# Fitting a nanobody to a polyketide cyclase / dehydrase and lipid transport protein

A phenylalanine sits on one of the target's helices, at a site it shares with leucines, isoleucines and methionines from nearby strands and loops. The target is a polyketide cyclase / dehydrase and lipid transport protein, possibly a single domain of it, and the binder is a nanobody. Every structure and outcome here is computed, with no experimental confirmation.

Target: MKKISISFELPTVSMPHKIWPYFTDFSLRKLWETDLEEFTITGEMKSGVNGLFKLENMPAMKVVLSTVLINRELTERFDIPDIGALFFSHQIIEYSDNKYAIKAVIELEPTVELSNKVCYDFLKNISNDIIDKAFLLKELVEK

Starting nanobody: QVQLQESGGGLVQAGGSLRLSCAASGNTEGTYHMGWYRQAPGKEREFVAAILFYDSTLYADSVKGRFTISRDNAKNTVYLQMNSLKPEDTAVYYCASIDEGYWGQGTQVTVSS

Modelled complex:
Amino acid sequence: MKKISISFELPTVSMPHKIWPYFTDFSLRKLWETDLEEFTITGEMKSGVNGLFKLENMPAMKVVLSTVLINRELTERFDIPDIGALFFSHQIIEYSDNKYAIKAVIELEPTVELSNKVCYDFLKNISNDIIDKAFLLKELVEK
Amino acid sequence: QVQLQESGGGLVQAGGSLRLSCAASGNTEGTYHMGWYRQAPGKEREFVAAILFYDSTLYADSVKGRFTISRDNAKNTVYLQMNSLKPEDTAVYYCASIDEGYWGQGTQVTVSS
Repeated sequence: MKKISISFELPTVSMPHKIWPYFTDFSLRKLWETDLEEFTITGEMKSGVNGLFKLENMPAMKVVLSTVLINRELTERFDIPDIGALFFSHQIIEYSDNKYAIKAVIELEPTVELSNKVCYDFLKNISNDIIDKAFLLKELVEK
Repeated sequence: QVQLQESGGGLVQAGGSLRLSCAASGNTEGTYHMGWYRQAPGKEREFVAAILFYDSTLYADSVKGRFTISRDNAKNTVYLQMNSLKPEDTAVYYCASIDEGYWGQGTQVTVSS
């Protein structure tokens, strides 16, 4: 199966336990994902839980939290019928003691036949917004 | 239920341009991801372009660089600007609500050599 991704990292001095709530707690997440209107889950916060994700002026979308690793990774899967699956992964990377990074991964797993060039052009277009939001997150967690 | 109405098709010479429109009406709550597909005689329907959340766009390789999908949320309308048209672009073009699997009736585009 074809999977195409783009990722970036922002170094931070902030500890994983300080960063993690900004991925999972709606009131904190809304501070850096400012167009978010709803992010709710239908059960316990664990890998595979279903939820709803709603941006301003758009209908709510079904989401699956495909990976939930406390203080390490929250990955959100969106299924787009006929196109494929789109994953947004929010990660906390530890390089060594007291050297961390906020990492974002955007991954497309298409069900339609597309070249790598087309897939990367698509991911590149999404990444601008995601990069901007990541800088807001870094500012918040470093206060 | 959403209703989708395509317009803007027609006959055009190779190298020409057309702009297709897709007006969404009725219950538009399910029209988050929108797309264009096409079907030529004797062929299966194929993906052409999609506009997704964050207004991100995705194109089939055969149309990348020549076609542009866009939308006007205030008008609940999606557009497909088709430039540098080729005879192989001849097909019925369908607008779709990808999330709900609803399709319009289609609009014929014919590109003559």

Numbering runs sequentially along each chain and follows no antibody scheme. All substitutions are in the binder, whose three binding loops are CDR1, CDR2 and CDR3.

## 1. G30D+A50V+F53L+D99Y

Phe53 in CDR2 rests against target Met61, Leu86 and Phe88, while Gly30, Ala50 and Asp99 only graze target Pro59, Ile83 and Pro81, respectively. Does binding go down in this mutant?

Yes, predicted binding falls. Val50 and Tyr99 settle against their neighbours, but Leu53 reaches only target Met58 and Phe88. Losing the aromatic ring may be the cost, though four simultaneous substitutions leave that open.

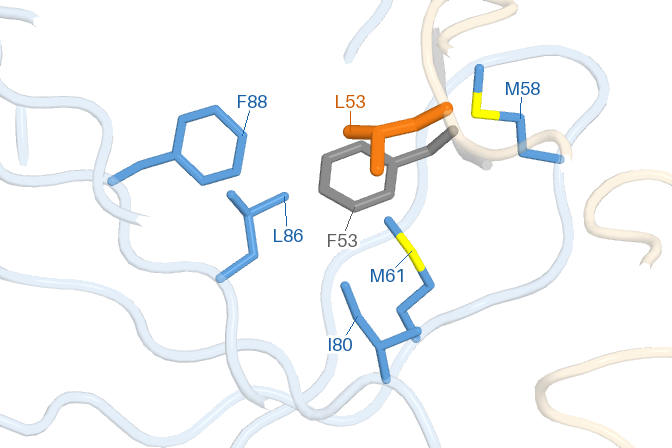
F53L near target Met58, Met61, Leu86 and Phe88, with the old side chain gray, the new one orange and target residues blue. The close-ups each come from a single predicted structure, whose polar contacts are dashed; the discussion ignores those that don't recur across predictions.

## 2. H33N+F53W+Y54F+I98L

Alongside binder Phe53, Tyr54 hydrogen-bonds to target Glu33 and Lys133. His33 in CDR1 touches target Ile80, and Ile98 in CDR3 touches target Pro81 and Ile83. Would this mutant bind better or worse?

Better, by prediction, and it becomes the running best. Trp53 meets target Phe53, Leu55, Met61 and Phe78, and Phe54 trades hydrogen bonds for target Leu86 and Ile126. Asn33 keeps Ile80 and Leu98 keeps Ile83. Burying more nonpolar surface plausibly helps, but no single substitution can take the credit.

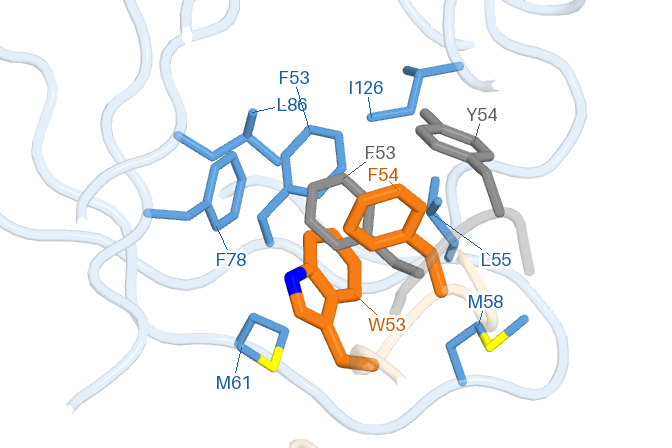
F53W and Y54F among target Phe53, Leu55, Met61, Phe78, Leu86 and Ile126.

## 3. S56T+L58V

In CDR2, Ser56 brushes target Phe122 and Ile126, and Leu58 lies against target Leu114 and Phe122. Would you expect these substitutions to destabilise the complex?

Yes, the prediction is far worse, with no reliable binding arrangement. Both new residues branch close to the backbone, which may crowd Phe122, and valine also has less reach than leucine.

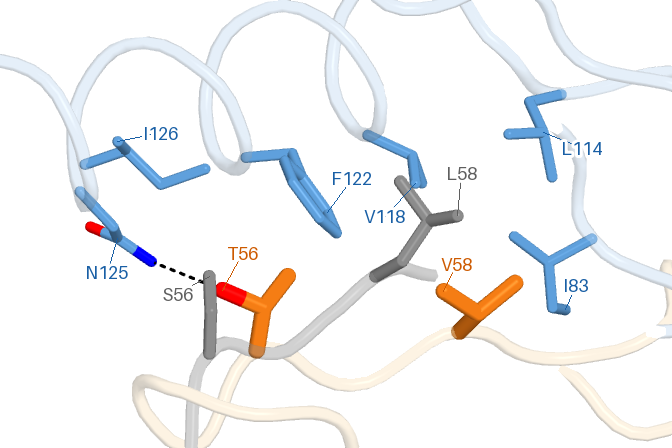
S56T and L58V near target Leu114, Val118, Phe122 and Ile126.

## 4. S56A

Binder Ser56 makes only glancing contact with target Phe122 and Ile126. With alanine there, would the binder hold on more firmly?

Yes, the modelled hold is firmer, and Ala56 joins the running best. It sits against target Phe122, while binder Phe54 gains target Phe88. A methyl group probably suits this oily spot better than a hydroxyl, which is costly to strip of water.

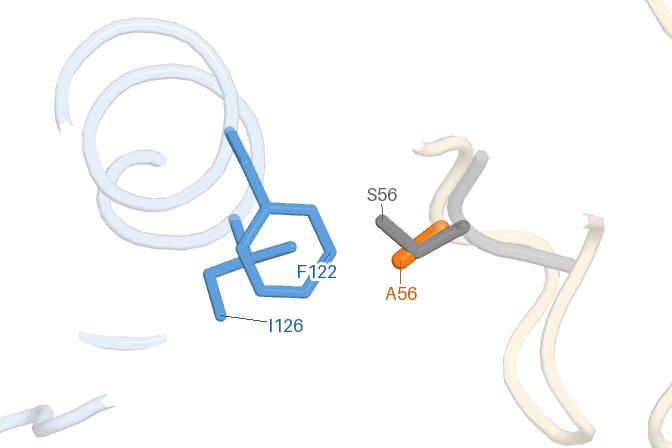
S56A beside target Phe122 and Ile126.

## 5. A56S+L98I

Binder Ala56 touches target Phe122, and Leu98 touches target Ile83. Imagine both returning to their starting identities. How would affinity compare?

Predicted affinity is lower. Ile98 regains target Pro81, but Ser56 loosens against Phe122 and binder Phe54 loses target Phe88. Undoing the previous gain may be explanation enough, so isoleucine's role is unclear.

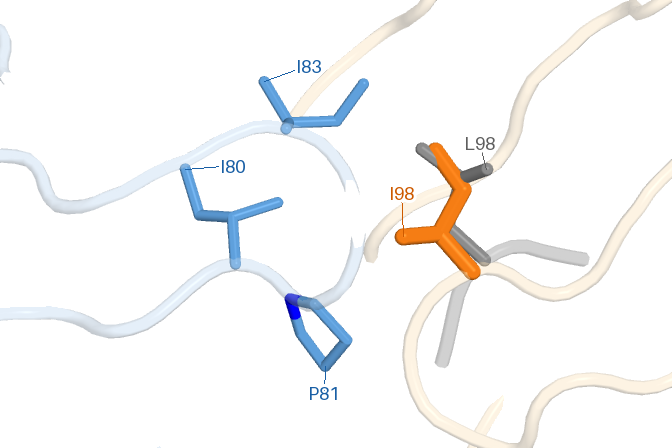
L98I beside target Ile80, Pro81 and Ile83.

## 6. E29L

Glu29 in CDR1 has no lasting contact with the target. Does leucine there bring binding down?

No, predicted binding stays about level, and the running best is unchanged. Leu29 finds no partner either. Binder Phe54 loses target Phe88, apparently at little cost.

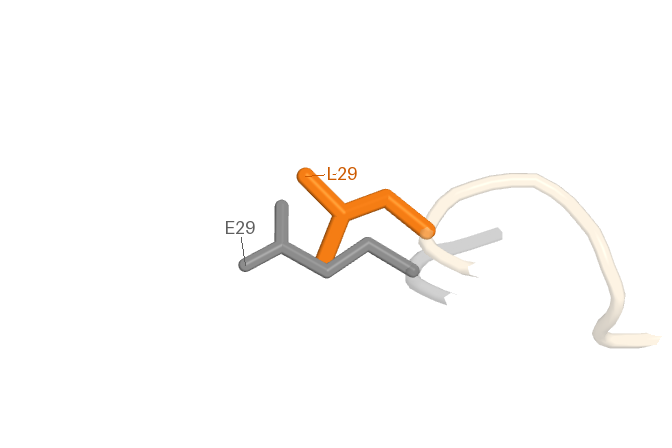
E29L, with no target residue close enough to draw.

## 7. L52Y

Leu52 in CDR2 lies between target Ile80 and Phe122. Would tyrosine bind better or worse?

Far worse in the prediction, which no longer settles on a dependable complex. A rigid ring tipped with a hydroxyl is probably too long and too polar for this gap.

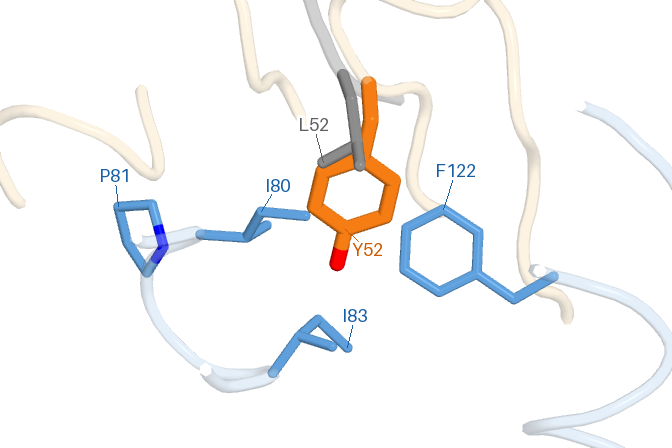
L52Y near target Ile80, Pro81, Ile83 and Phe122.

## 8. G30S+W53F+F54Y+L98I

Binder Gly30 has no steady partner. Trp53 now touches target Met61, Phe78 and Ile80, Phe54 touches target Leu86, Phe88 and Ile126, and Leu98 touches target Ile83. Should these substitutions destabilise the complex?

Yes, it is predicted to be less stable. Binder Phe53 spreads widely, Tyr54 hydrogen-bonds to target Glu33, and Lys64 forms a salt bridge with target Asp121. However, position 54 leaves Leu86 and Ile126. The polar gains may not repay that loss, although the substitutions cannot be separated.

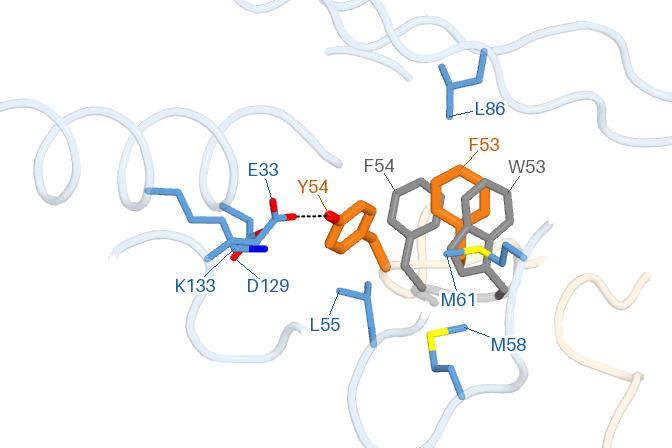
W53F and F54Y near target Glu33, Leu55, Met58, Met61 and Leu86.

## 9. Y32S

Tyr32 in CDR1 leans on target Pro59. Would serine give a firmer hold?

No, the computed hold is about the same, and Tyr32 stays. Serine still reaches Pro59, suggesting that the ring adds little here.

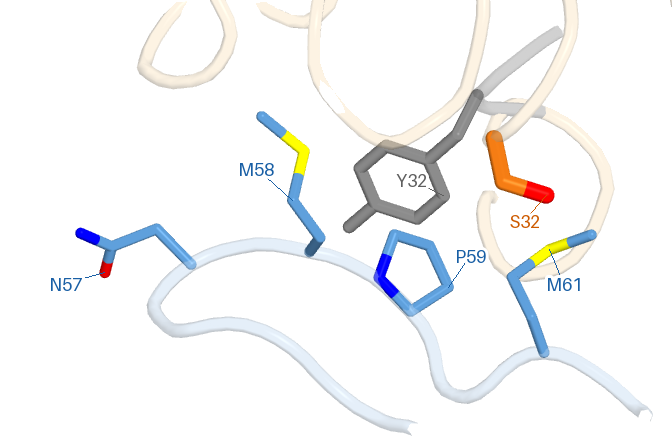
Y32S near target Met58, Pro59 and Met61.

## 10. L52F

Picture phenylalanine replacing binder Leu52, between target Ile80 and Phe122. How would affinity compare?

It is predicted to be lower, even though Phe52 keeps both partners and adds target Ile83. Together with the tyrosine result, this suggests a space shaped for leucine, where a ring fits poorly and an added hydroxyl makes matters worse.

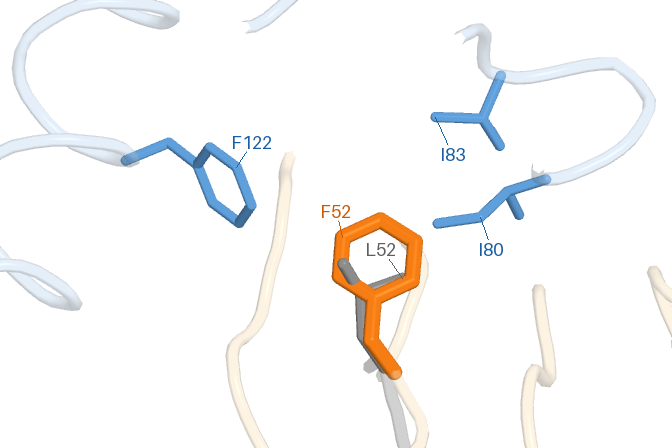
L52F among target Ile80, Ile83 and Phe122.

## 11. L98W

Leu98 in CDR3 rests on target Ile83. Does binding drop with tryptophan?

Yes, predicted binding drops sharply. Trp98 touches target Asp82 as well as Ile83, but the binder's framework residue Tyr37 loses its hydrogen bond to Asp82. The bulky indole may disturb how this target loop sits against the nanobody.

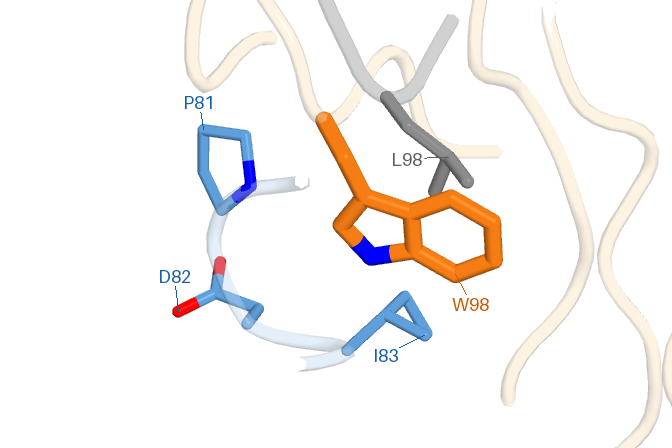
L98W against target Pro81, Asp82 and Ile83.

## 12. N33S

Asn33 in CDR1 contacts target Ile80. Would serine do better or worse?

Worse, as modelled. Ser33 makes no steady contact, so it is probably too short to cover Ile80.

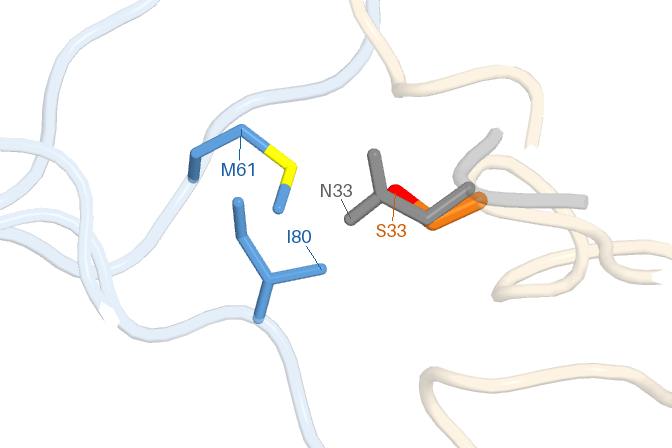
N33S near target Met61 and Ile80.

## 13. F54E+A56D+T57I+Y59F

All four positions lie in CDR2. Phe54 touches target Leu86, Phe88 and Ile126, and Ala56 touches target Phe122. Thr57 skims Phe122, and Tyr59 skims target Leu114 and Val118. Would you expect a less stable complex?

Yes, the prediction is much poorer and offers no trustworthy placement. Two carboxylates facing a nonpolar surface are the likeliest cause, though neither is tested alone.

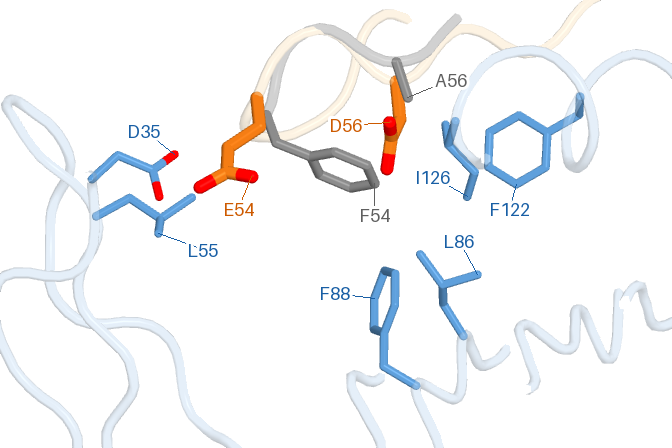
F54E and A56D, laid onto the earlier design's pose, near target Leu86, Phe88, Phe122 and Ile126.

## 14. E29L+G30V

Neither Glu29 nor Gly30 in CDR1 keeps steady contact with the target. Would replacing both tighten the hold?

Yes, the predicted hold is firmer, and both enter the running best. Neither new residue finds a steady partner, and the added contact between binder Tyr37 and target Asp82 explains little. Since E29L alone made no clear difference, Val30 seems to matter, alone or with Leu29, perhaps by restricting the loop's shape.

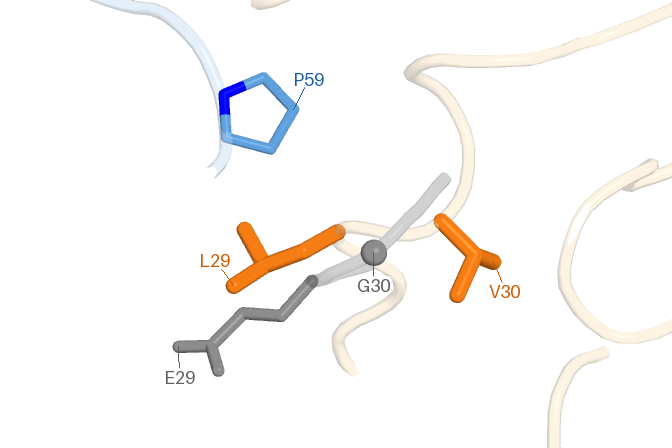
E29L and G30V near target Pro59.

## 15. L58M

Binder Leu58 lies against target Leu114 and Phe122. Suppose only this residue changes, to methionine. How would affinity compare?

Predicted affinity is far lower. Met58 adds target Ile83 and Val118, but binder Tyr37 loses target Asp82 and binder Phe47 loses target Val112. The longer side chain may shift the framework away from those loops.

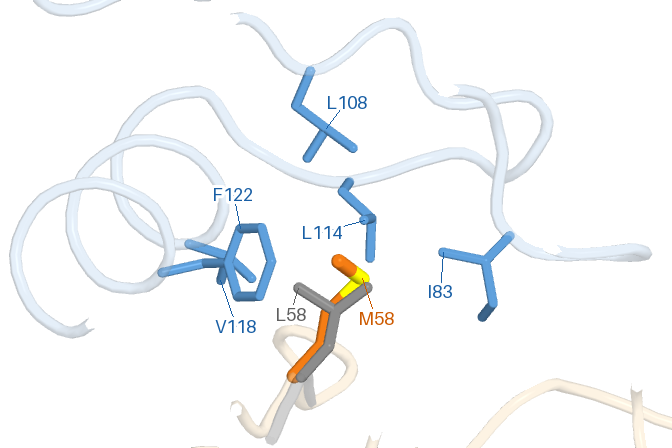
L58M among target Ile83, Leu114, Val118 and Phe122.

## 16. F54V+L98R

Binder Phe54 now touches target Met58, Leu86 and Ile126, and Leu98 touches target Ile83. Does this pair reduce binding?

Yes, predicted binding falls steeply, and no convincing complex emerges. Valine may leave a void where the ring sat, while arginine brings bulk and charge to a nonpolar contact. Either could be responsible.

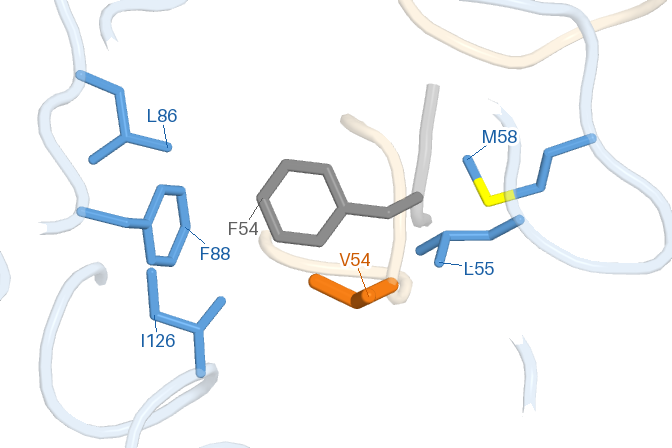
F54V near target Met58, Leu86, Phe88 and Ile126.

## 17. N33I+W53F

Binder Asn33 touches target Ile80, and Trp53 spans target Pro59, Met61, Phe78 and Ile80. Would this mutant bind better or worse?

Much worse, by prediction. Ile33 keeps Ile80, but binder Phe53 moves onto target Leu86 and Phe88, and Phe54 loses target Leu86 and Ile126. Binder Tyr37 also loses its hydrogen bond. The two rings may be competing for one patch, though Ile33 could share the blame.

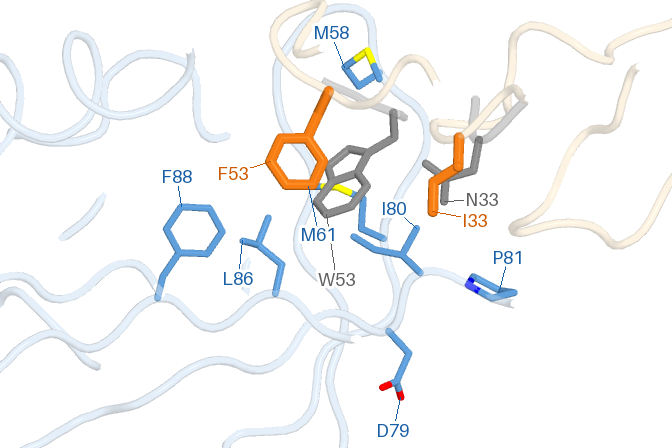
N33I and W53F near target Met61, Ile80, Leu86 and Phe88.

## What the predictions favor

The best design overall is mutant 14, carrying E29L+G30V+H33N+F53W+Y54F+S56A+I98L. It is predicted to bind far better than the start, with a confidently modelled interface.

Final nanobody: QVQLQESGGGLVQAGGSLRLSCAASGNTLVTYNMGWYRQAPGKEREFVAAILWFDATLYADSVKGRFTISRDNAKNTVYLQMNSLKPEDTAVYYCASLDEGYWGQGTQVTVSS

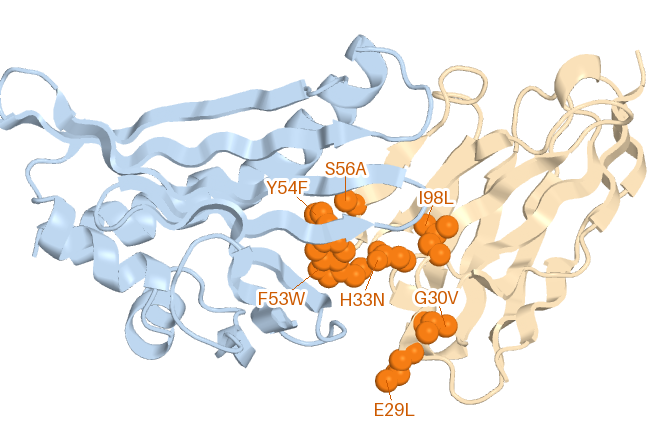
The final complex, with the target pale blue, the binder pale orange and side chains that differ from the start as orange spheres.

The predictions favor a closely fitted, nonpolar CDR2. Around target Phe122, that means leucines at binder positions 52 and 58 and a small alanine at 56. Trp53 covers target Met61, Phe78 and Ile80, and Phe54 covers target Leu86 and Ile126, although neither ring is tested in isolation.

Nearby, binder Asn33 reaches target Ile80, and Leu98 and Phe47 meet target Ile83. Binder Tyr37 and Asp61 supply hydrogen bonds to target Asp82 and Ser115, respectively. Position 32 tolerates serine, and Val30 with Leu29 appears to help indirectly.

The predictions disfavor rings at binder position 52, methionine at 58, tryptophan at 98 and serine at 33 or 56. Charges at 54, 56 or 98 also fare badly, though they appear only in combined mutants. Extra contacts alone are a poor guide on this target, where several larger side chains touch more of the surface yet lower predicted binding.